# Editing an antibody against a YukD family protein

The target is a YukD family type VII secretion protein from Bacillota: MDERVLVEVYVPAAGKYLEILLPVQAQLRSLHIYVAQLLEQTWGLKENSLADCCWYLEQQDILPNFQLTVQEAGIRNGERIVLL

The starting binder is an antibody Fv: VH: QVQLVQSGAEVKKPGASVKVSCKASGYDFTDLILHWVRQAPGQRLEWMGWIIFNSGYTKYSQKFQGRVTITRDTSASTAYMELSSLRSEDTAVYYCAGYGLFSTNAGAFDYWGQGTLVTVSS VL: DIQMTQSPSTLSASVGDRVTITCRASQSINYFLAWYQQKPGKAPKLLIYDYNKLQSGVPSRFSGSGSGTEFTLTISSLQPDDFATYYCQQGSISPITFGQGTKVEIK

The predicted pose of the binder on its target:
């Protein structure tokens, strides 16, 4: 099984969150596209409304480089990712 | 290519405020992340905060505890940094600096304004 | 806060010399370390990002290496344009912090 981490993805503009499992070896750039589309579909948001949001890692207080993998960015179980 | 052009030098008295502008020009500002960094004479660079240009969200360095406000005006392609309750140790060159969110070098400051000297003296 | 300590503070060198500047972090940092060149009266210029990646347009004589707490900027053959002050920067742990600088001056 691919190792995964459970994260909370919060979108302040929507006032909503969803818990998502992220593969530790996946690049944030690829996950950003997938997560944005998933949230848009799940919450009925306009297509591409989340496409330009950046990820803010709340506990680490950083804006991670999207070239990194989940593991390289130090994202662990319980991380709160805020889409800003 | 992105260019950052800042407002001119300012002379202020202790207790006053200063607002420095940073006009961005180029091809695409939707992914622009801007930081404000200052450099006192002979000192290292000091980070003040960032703004996500598209959304307007900000974070500030704890050191500047309620003294700094970063804003932007998307119609003018301009960000602003306001520092209040100025003291003599706030004398520095203030830079806006940034990168594109999806750039290969994101997190490093690829773009720099020319700097704005703010002098605080009685 | 992560303290970034550069050594040496000042370095005298001749054109053609191999120059090495060290940056030490007060605790282990991840991949994010950048190097900047700054000349008097000018904004810093990005040389190296992600500790060892060369910025576009920067000459290949510049290179970065390191891991954990210790990082190095190397200029393989110093050129006249390279006399400047160099700064390291970490962005792995908030707040973003910079080294105190290394001035490279002509011998």
């Amino acid at each position: 099984m691919d190792e995964r981490v459970l994260v909370e993805v919060y979108v302040p503009a929507a006032g909503k969150y969803l818990e998502i499992l992220l593969p530790v070896q996946a690049q944030l750039r690829s996950l950003h596209i997938y997560v944005a589309q998933l949230l848009e579909q799940t919450w009925g948001l306009k297509e591409n409304s989340l496409a330009d949001c950046c990820w803010y890692l709340e506990q680490q207080d950083i804006l991670p480089n999207f070239q990194l993998t989940v593991q390289e960015a130090g994202i662990r179980n319980g991380e709160r990712i805020v889409l800003l | 290519q992105v260019q950052l052009v800042q407002s001119g030098a300012e002379v202020k008295k202790p207790g006053a405020s200063v607002k420095v502008s940073c006009k961005a020009s180029g091809y695409d500002f939707t992914d622009l992340i801007l930081h404000w960094v200052r450099q006192a004479p002979g000192q290292r660079l000091e980070w003040m905060g960032w703004i996500i240009f598209n959304s307007g969200y900000t974070k500030y360095s704890q050191k500047f505890q309620g003294r700094v406000t970063i804003t932007r005006d998307t119609s003018a392609s301009t960000a602003y940094m306001e520092l209040s309750s100025l003291r003599s140790e706030d004398t520095a060159v203030y830079y806006c600096a940034g990168y594109g969110l999806f750039s290969t070098n994101a997190g490093a400051f690829d773009y720099w304004g020319q700097g704005t000297l703010v002098t605080v003296s009685s | 806060d992560i303290q970034m300590t550069q050594s040496p503070s000042t370095l005298s060198a001749s054109v053609g010399d191999r120059v090495t500047i060290t940056c030490r972090a007060s605790q282990s940092i991840n991949y994010f370390l950048a190097w900047y060149q700054q000349k008097p009266g000018k904004a810093p210029k990005l040389l190296i990002y992600d500790y060892n990646k060369l910025q576009s347009g920067v000459p290949s004589r510049f290179s970065g290496s390191g891991s954990g707490t210790e990082f190095t900027l190397t200029i393989s053959s110093l050129q006249p344009d390279d006399f400047a002050t160099y700064y390291c920067q970490q962005g792995s742990i908030s707040p973003i912090t910079f080294g105190q600088g290394t001035k490279v001056e002509i011998k």

Binder residues are marked heavy or light, and numbering is sequential along each chain. Every structure here is computed, and every statement about binding is inferred from those models without measurement.

The site spans target strand residues Cys54, Tyr56 and Leu84, a target loop running from Asp61 to Leu68, and target Arg29 on a helix. Initially, heavy CDR-H2 covers the strands, heavy CDR-H3 lies against target Phe66, and light CDR-L3 meets target Asp61. Each variant is made from and compared with the baseline, the best design so far.

## Variant 1

Heavy Asn54 only grazes target Asp52, as light Ser92 does target Ile62. What follows from editing heavy Asn54 to Ser and light Ser92 to Gly?

Prediction: Computed binding goes down sharply. No reliable pose emerges, and the faint original contacts do not explain the loss.

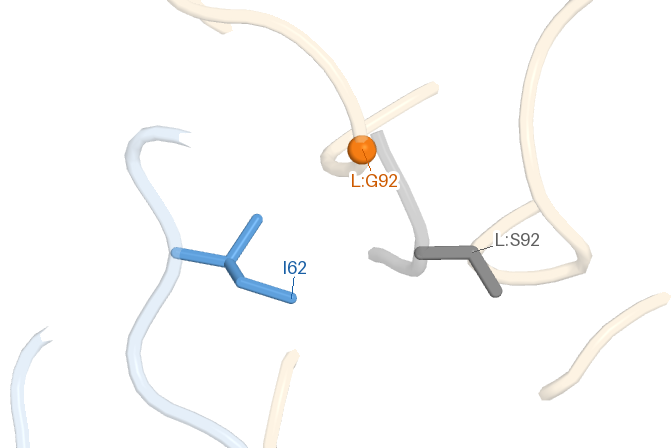
Light Ser92 to Gly beside target Ile62, with the old side chain gray, the new orange and the target blue. Dashes in these pictures mark polar contacts in a single prediction; the text follows the consensus of the predictions, so the two can differ.

## Variant 2

Heavy Tyr57 rests on target Leu84, and the backbone of heavy Ala106 hydrogen-bonds to target Asn65. How do heavy Tyr57 to Val and heavy Ala106 to Thr fare?

Prediction: This is a much poorer predicted binder, with no dependable placement. Valine may fall short of the target leucine, or branched threonine may crowd the backbone bond.

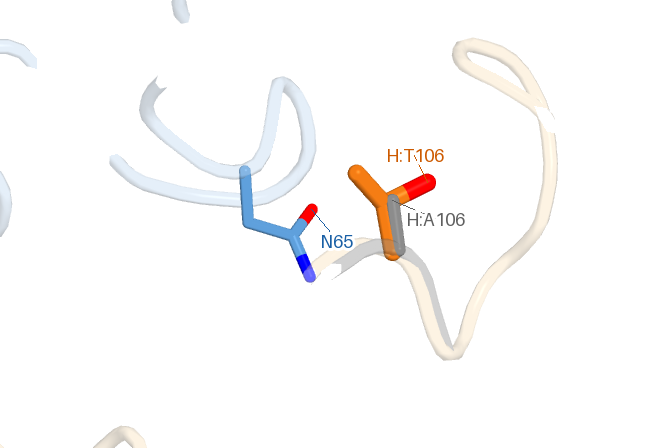
Heavy Ala106 to Thr near target Asn65, laid onto the baseline pose.

## Variant 3

Heavy Trp50 contacts target Tyr56 and Leu63, and heavy Tyr57 contacts target Leu84. Heavy Phe102 lies against target Arg29, His32 and Phe66, while light Asp50 skims target Asn65. What results from heavy Trp50 to Asp, heavy Tyr57 to Asp, heavy Phe102 to Trp and light Asp50 to Asn?

Prediction: Predicted binding is far weaker, and the pose is uncertain. Replacing two aromatic rings with charges over a hydrophobic patch is probably costly, though no edit is isolated.

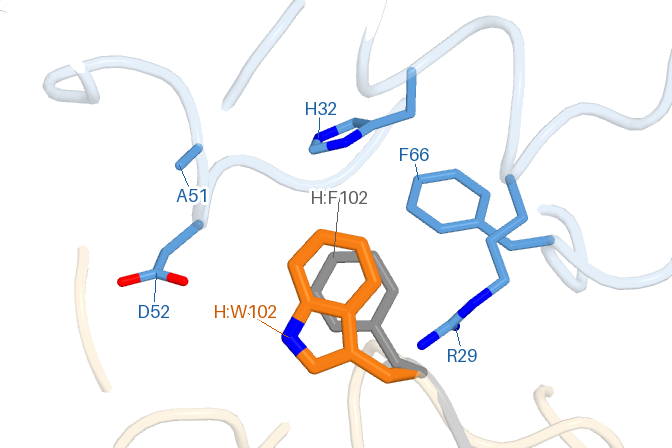
Heavy Phe102 to Trp on the baseline pose, with target Arg29, His32 and Phe66.

## Variant 4

Heavy Leu101 touches target Cys54 and shares target Phe66 with heavy Phe102. Heavy Gly100 has no steady partner, and heavy Thr104 brushes target Asn65 and Gln67. What happens with the heavy edits Gly100 to Tyr, Leu101 to Ile, Phe102 to Leu and Thr104 to Gly?

Prediction: The modelled interface deteriorates severely, leaving no trustworthy contacts. Removing one glycine and adding another could reshape CDR-H3.

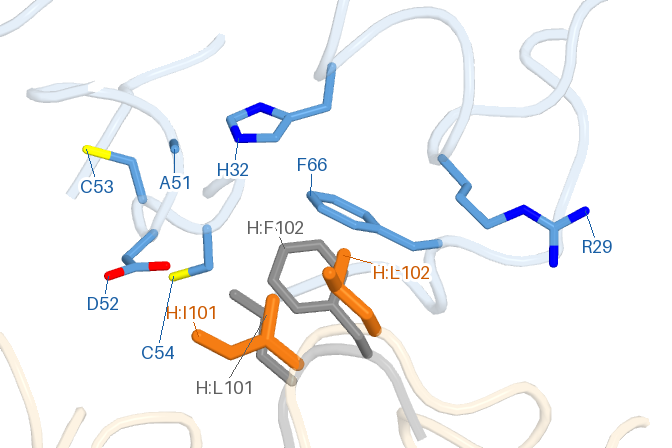
Heavy Leu101 to Ile and Phe102 to Leu, with target Arg29, His32, Cys54 and Phe66.

## Variant 5

Heavy Ile33 just reaches target Leu63, and heavy Thr104 borders target Asn65 and Gln67. What do heavy Ile33 to Tyr and heavy Thr104 to Ala do?

Prediction: The variant comes out far behind in the prediction. Its placement is unresolved, perhaps because tyrosine needs more room than is available.

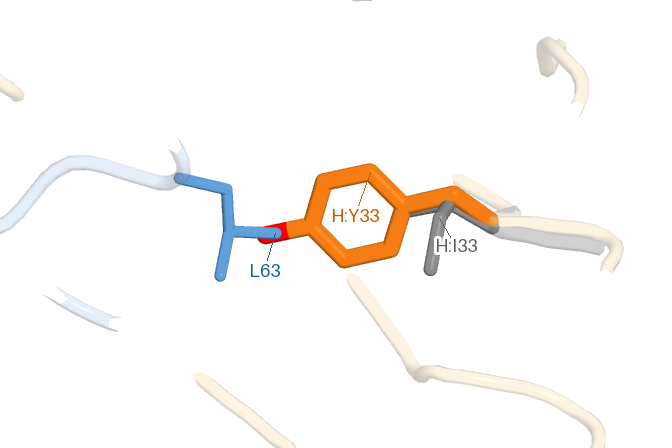
Heavy Ile33 to Tyr near target Leu63, overlaid on the baseline pose.

## Variant 6

Heavy Ile52 sits against target Cys54 and Leu84, and heavy Phe102 against target Arg29, His32 and Phe66. What is the effect of heavy Ile52 to Met with heavy Phe102 to Gln?

Prediction: Computed binding goes down steeply, without a convincing pose. Both new side chains are flexible and may pack less snugly than a branched chain and a ring.

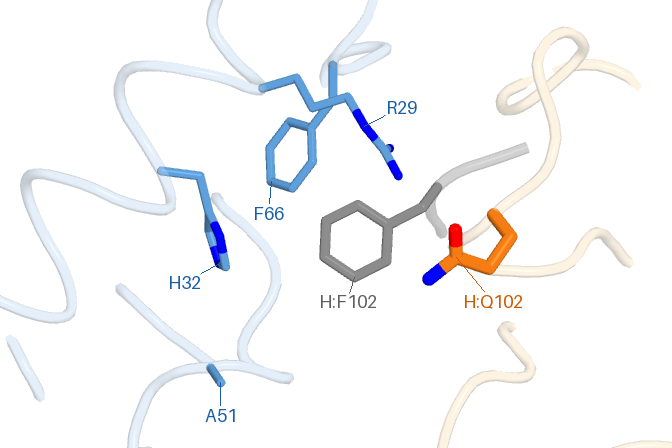
Heavy Phe102 to Gln on the baseline pose, among target Arg29, His32, Ala51 and Phe66.

## Variant 7

Heavy Tyr57 covers target Leu84, while heavy Phe102 packs around target Arg29 and bonds to it through its backbone. What if both stay aromatic, through heavy Tyr57 to Trp and heavy Phe102 to Tyr?

Prediction: Predicted binding is weaker, though less drastically than in earlier variants. The pose is unreliable, and either enlarged side chain could be responsible.

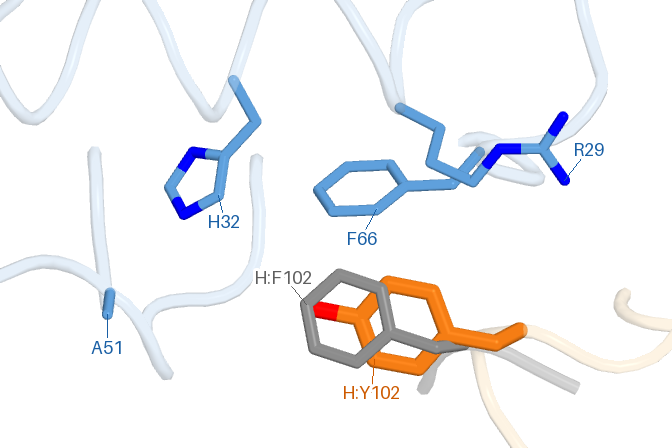
Heavy Phe102 to Tyr with target Arg29, His32, Ala51 and Phe66.

## Variant 8

Heavy Ser55 has marginal contact with target Leu84, as does light Ile93 with target Ile62. Where do heavy Ser55 to Val and light Ile93 to Val lead?

Prediction: The result is a much poorer predicted binder with no settled pose. Such sparse contacts offer no clear explanation.

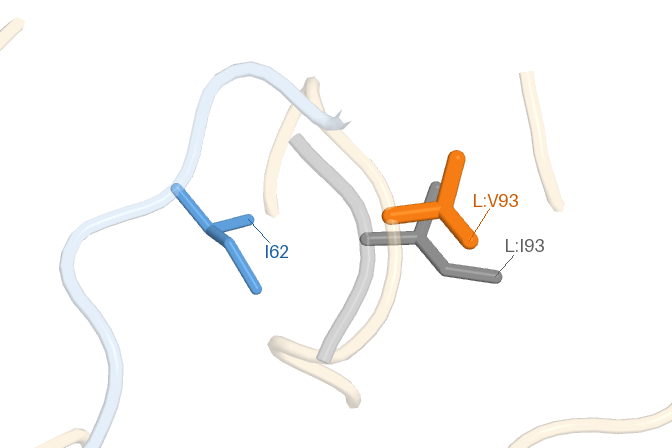
Light Ile93 to Val beside target Ile62.

## Variant 9

Heavy Tyr99 grazes target Leu63, and light Tyr31 has no consistent target contact. What comes of heavy Tyr99 to Phe and light Tyr31 to Met?

Prediction: Computed binding goes down greatly, and the binder cannot be placed with confidence. Target contacts do not account for this; either tyrosine might support the antibody's own loops.

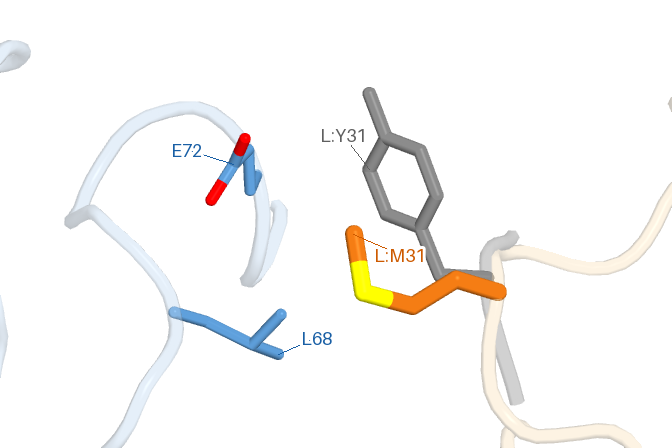
Light Tyr31 to Met on the baseline pose, with target Leu68 and Glu72.

## Variant 10

Light Ile93 skims target Ile62, and light Pro95 has no steady partner. How does the design respond to light Ile93 to Arg and light Pro95 to Ser?

Prediction: The modelled interface improves, and both edits enter the baseline. Light Arg93 hydrogen-bonds to the backbone of target Gln60 and leans on target Asp61. Light Ser95 bonds to that aspartate through both backbone and side chain, while light Ser94 adds a backbone-to-backbone bond with it and contacts target Leu63.

Serine offers an amide hydrogen and a hydroxyl that proline lacks, which plausibly suits an acidic partner, although the edits cannot be credited separately. Elsewhere, heavy Tyr57 gains target Pro12. Heavy Lys59 loses its salt bridge to target Asp61, heavy Leu101 leaves target Phe66, and heavy Ala106 loses its bond to target Asn65.

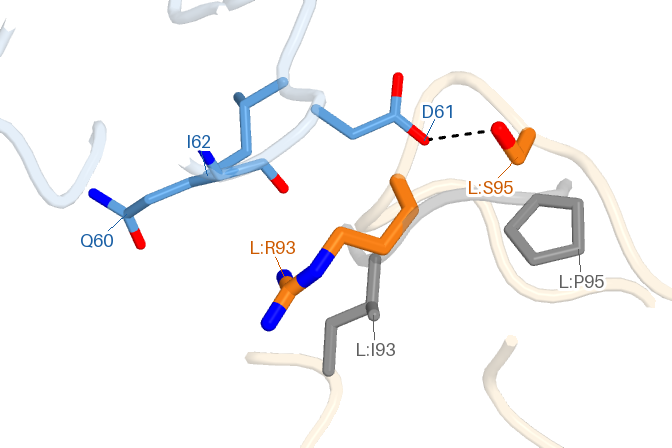
Light Ile93 to Arg and Pro95 to Ser, with target Gln60, Asp61 and Ile62.

## Variant 11

Heavy Tyr57 now touches target Pro12 and Leu84. Light Ser94 bonds to target Asp61 and contacts target Leu63. What follows from heavy Tyr57 to Val and light Ser94 to Ala?

Prediction: Predicted binding is much weaker, with no credible pose. Alanine lacks the bonding hydroxyl and valine removes a ring, as in variant 2, so either loss could matter.

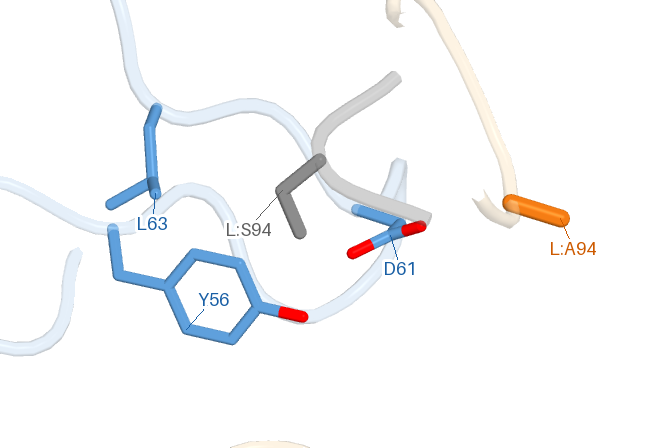
Light Ser94 to Ala on the baseline pose, with target Tyr56, Asp61 and Leu63.

## Variant 12

Heavy Phe53 makes no lasting target contact, and light Ser92 only brushes target Asp61 and Ile62. How do heavy Phe53 to Pro and light Ser92 to Tyr fare?

Prediction: The variant comes out ahead in the prediction and becomes the baseline. Light Tyr92 packs against target Ile62, probably giving that nonpolar side chain more cover than serine could. Heavy Trp50 gains target Leu84 and heavy Asn54 gains target Asp52, perhaps because proline adjusts CDR-H2. Heavy Asp31 also approaches target Asp52, a possible repulsion.

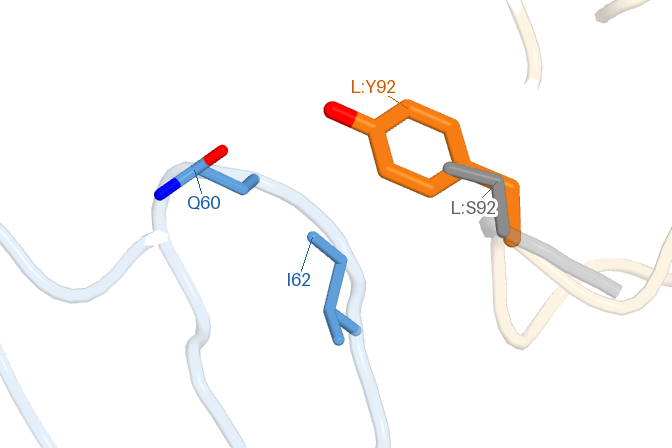
Light Ser92 to Tyr beside target Gln60 and Ile62.

## Variant 13

Heavy Thr30 has no steady partner. Heavy Phe102 now contacts target Phe66 and bonds through its backbone to target Gln67. Heavy Thr104 touches that glutamine, and its backbone bonds to target Asn65. Light Arg93 engages target Gln60 and Asp61. What results from heavy Thr30 to Ile, heavy Phe102 to Tyr, heavy Thr104 to Glu and light Arg93 to Lys?

Prediction: Computed binding goes up, and all four edits carry forward. Heavy Ile30 reaches target Asp52, and heavy Tyr102 adds packing against target Arg29. Heavy Glu104 and light Lys93 keep their hydrogen bonds but give up packing against target Gln67 and Asp61, respectively. The added contacts may outweigh those lost. Heavy Tyr102 also appeared in variant 7, suggesting that the tryptophan or the different baseline caused that setback.

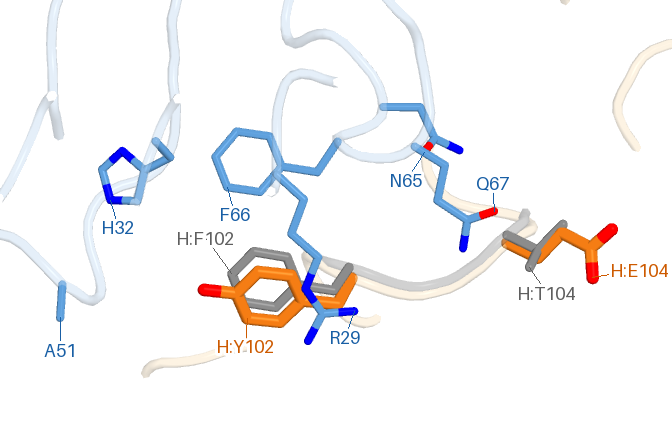
Heavy Phe102 to Tyr and Thr104 to Glu, with target Arg29, Asn65, Phe66 and Gln67.

## Variant 14

Heavy Tyr99 skims target Leu63, and heavy Ser103 skims target Asn65 and Gln67. What do heavy Tyr99 to Phe and heavy Ser103 to Asn change?

Prediction: This is a poorer predicted binder, so the baseline stands. Heavy Asn103 gains a backbone bond to target Asn65, while heavy Phe99 has no steady target contact. Variant 9 lost the same hydroxyl, hinting at a structural role that these contacts do not establish.

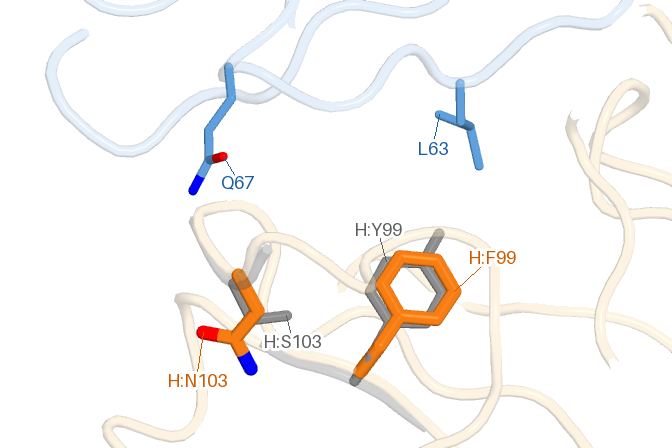
Heavy Ser103 to Asn and Tyr99 to Phe, with target Leu63 and Gln67.

## Variant 15

Heavy Ile52 nestles among target Cys54, Leu63 and Leu84, and light Tyr92 covers target Ile62. What happens with heavy Ile52 to Phe and light Tyr92 to Asn?

Prediction: The modelled interface deteriorates greatly. Heavy Phe52 trades target Leu63 for target Cys53, and light Asn92 merely grazes target Asp61 and Ile62. Heavy Tyr57 gains target Tyr56, but heavy Asn54 and Tyr102 lose target Asp52 and Arg29, respectively. The bulky phenylalanine may shift the heavy chain while the small, polar asparagine leaves nonpolar surface uncovered.

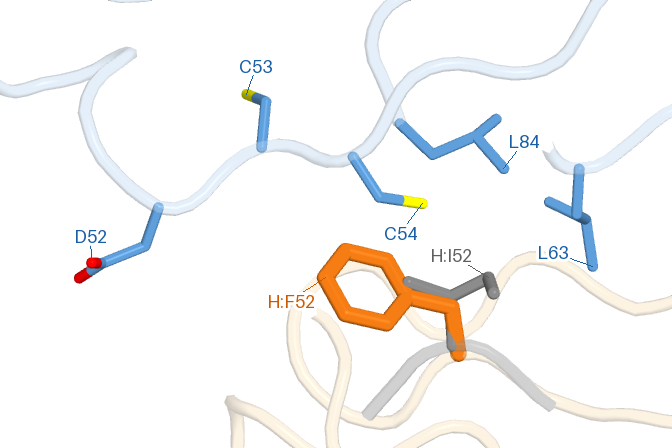
Heavy Ile52 to Phe among target Asp52, Cys53, Cys54, Leu63 and Leu84.

## The resulting design

Variant 13 is the best overall. It inherits from variants 10 and 12, and its predicted binding is far stronger than that of the starting design.

Its sequence is: VH: QVQLVQSGAEVKKPGASVKVSCKASGYDFIDLILHWVRQAPGQRLEWMGWIIPNSGYTKYSQKFQGRVTITRDTSASTAYMELSSLRSEDTAVYYCAGYGLYSENAGAFDYWGQGTLVTVSS VL: DIQMTQSPSTLSASVGDRVTITCRASQSINYFLAWYQQKPGKAPKLLIYDYNKLQSGVPSRFSGSGSGTEFTLTISSLQPDDFATYYCQQGYKSSITFGQGTKVEIK

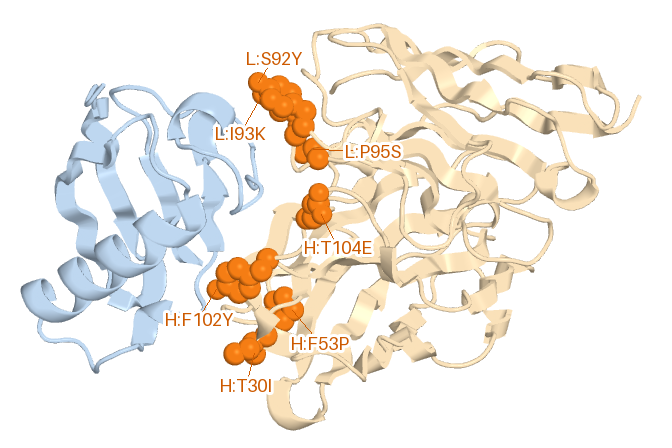
The final complex, with the target pale blue, the binder pale orange and side chains that differ from the start as orange spheres.

## What this target wants

Edits always come in groups here, so preferences at single positions are inferences. Over target Cys54, Tyr56, Leu63 and Leu84, the predictions favor hydrophobic cover: rings at heavy Trp50 and Tyr57, and aliphatic chains at heavy Ile52 and Leu101. They also favor a ring such as heavy Tyr102 against target Arg29 and Phe66, with CDR-H3 backbone bonds to target Asn65 and Gln67.

Around target Asp61, they favor small hydrogen-bond donors at light Ser94 and Ser95, joined in the final model by a salt bridge from heavy Lys59. Nearby, aromatic light Tyr92 covers target Ile62, and a long basic side chain at light position 93 reaches the backbone of target Gln60.

The predictions disfavor variants that put acids over the hydrophobic patch, replace heavy Ile52 or Tyr57, or remove the hydroxyl from light Ser94 or heavy Tyr99.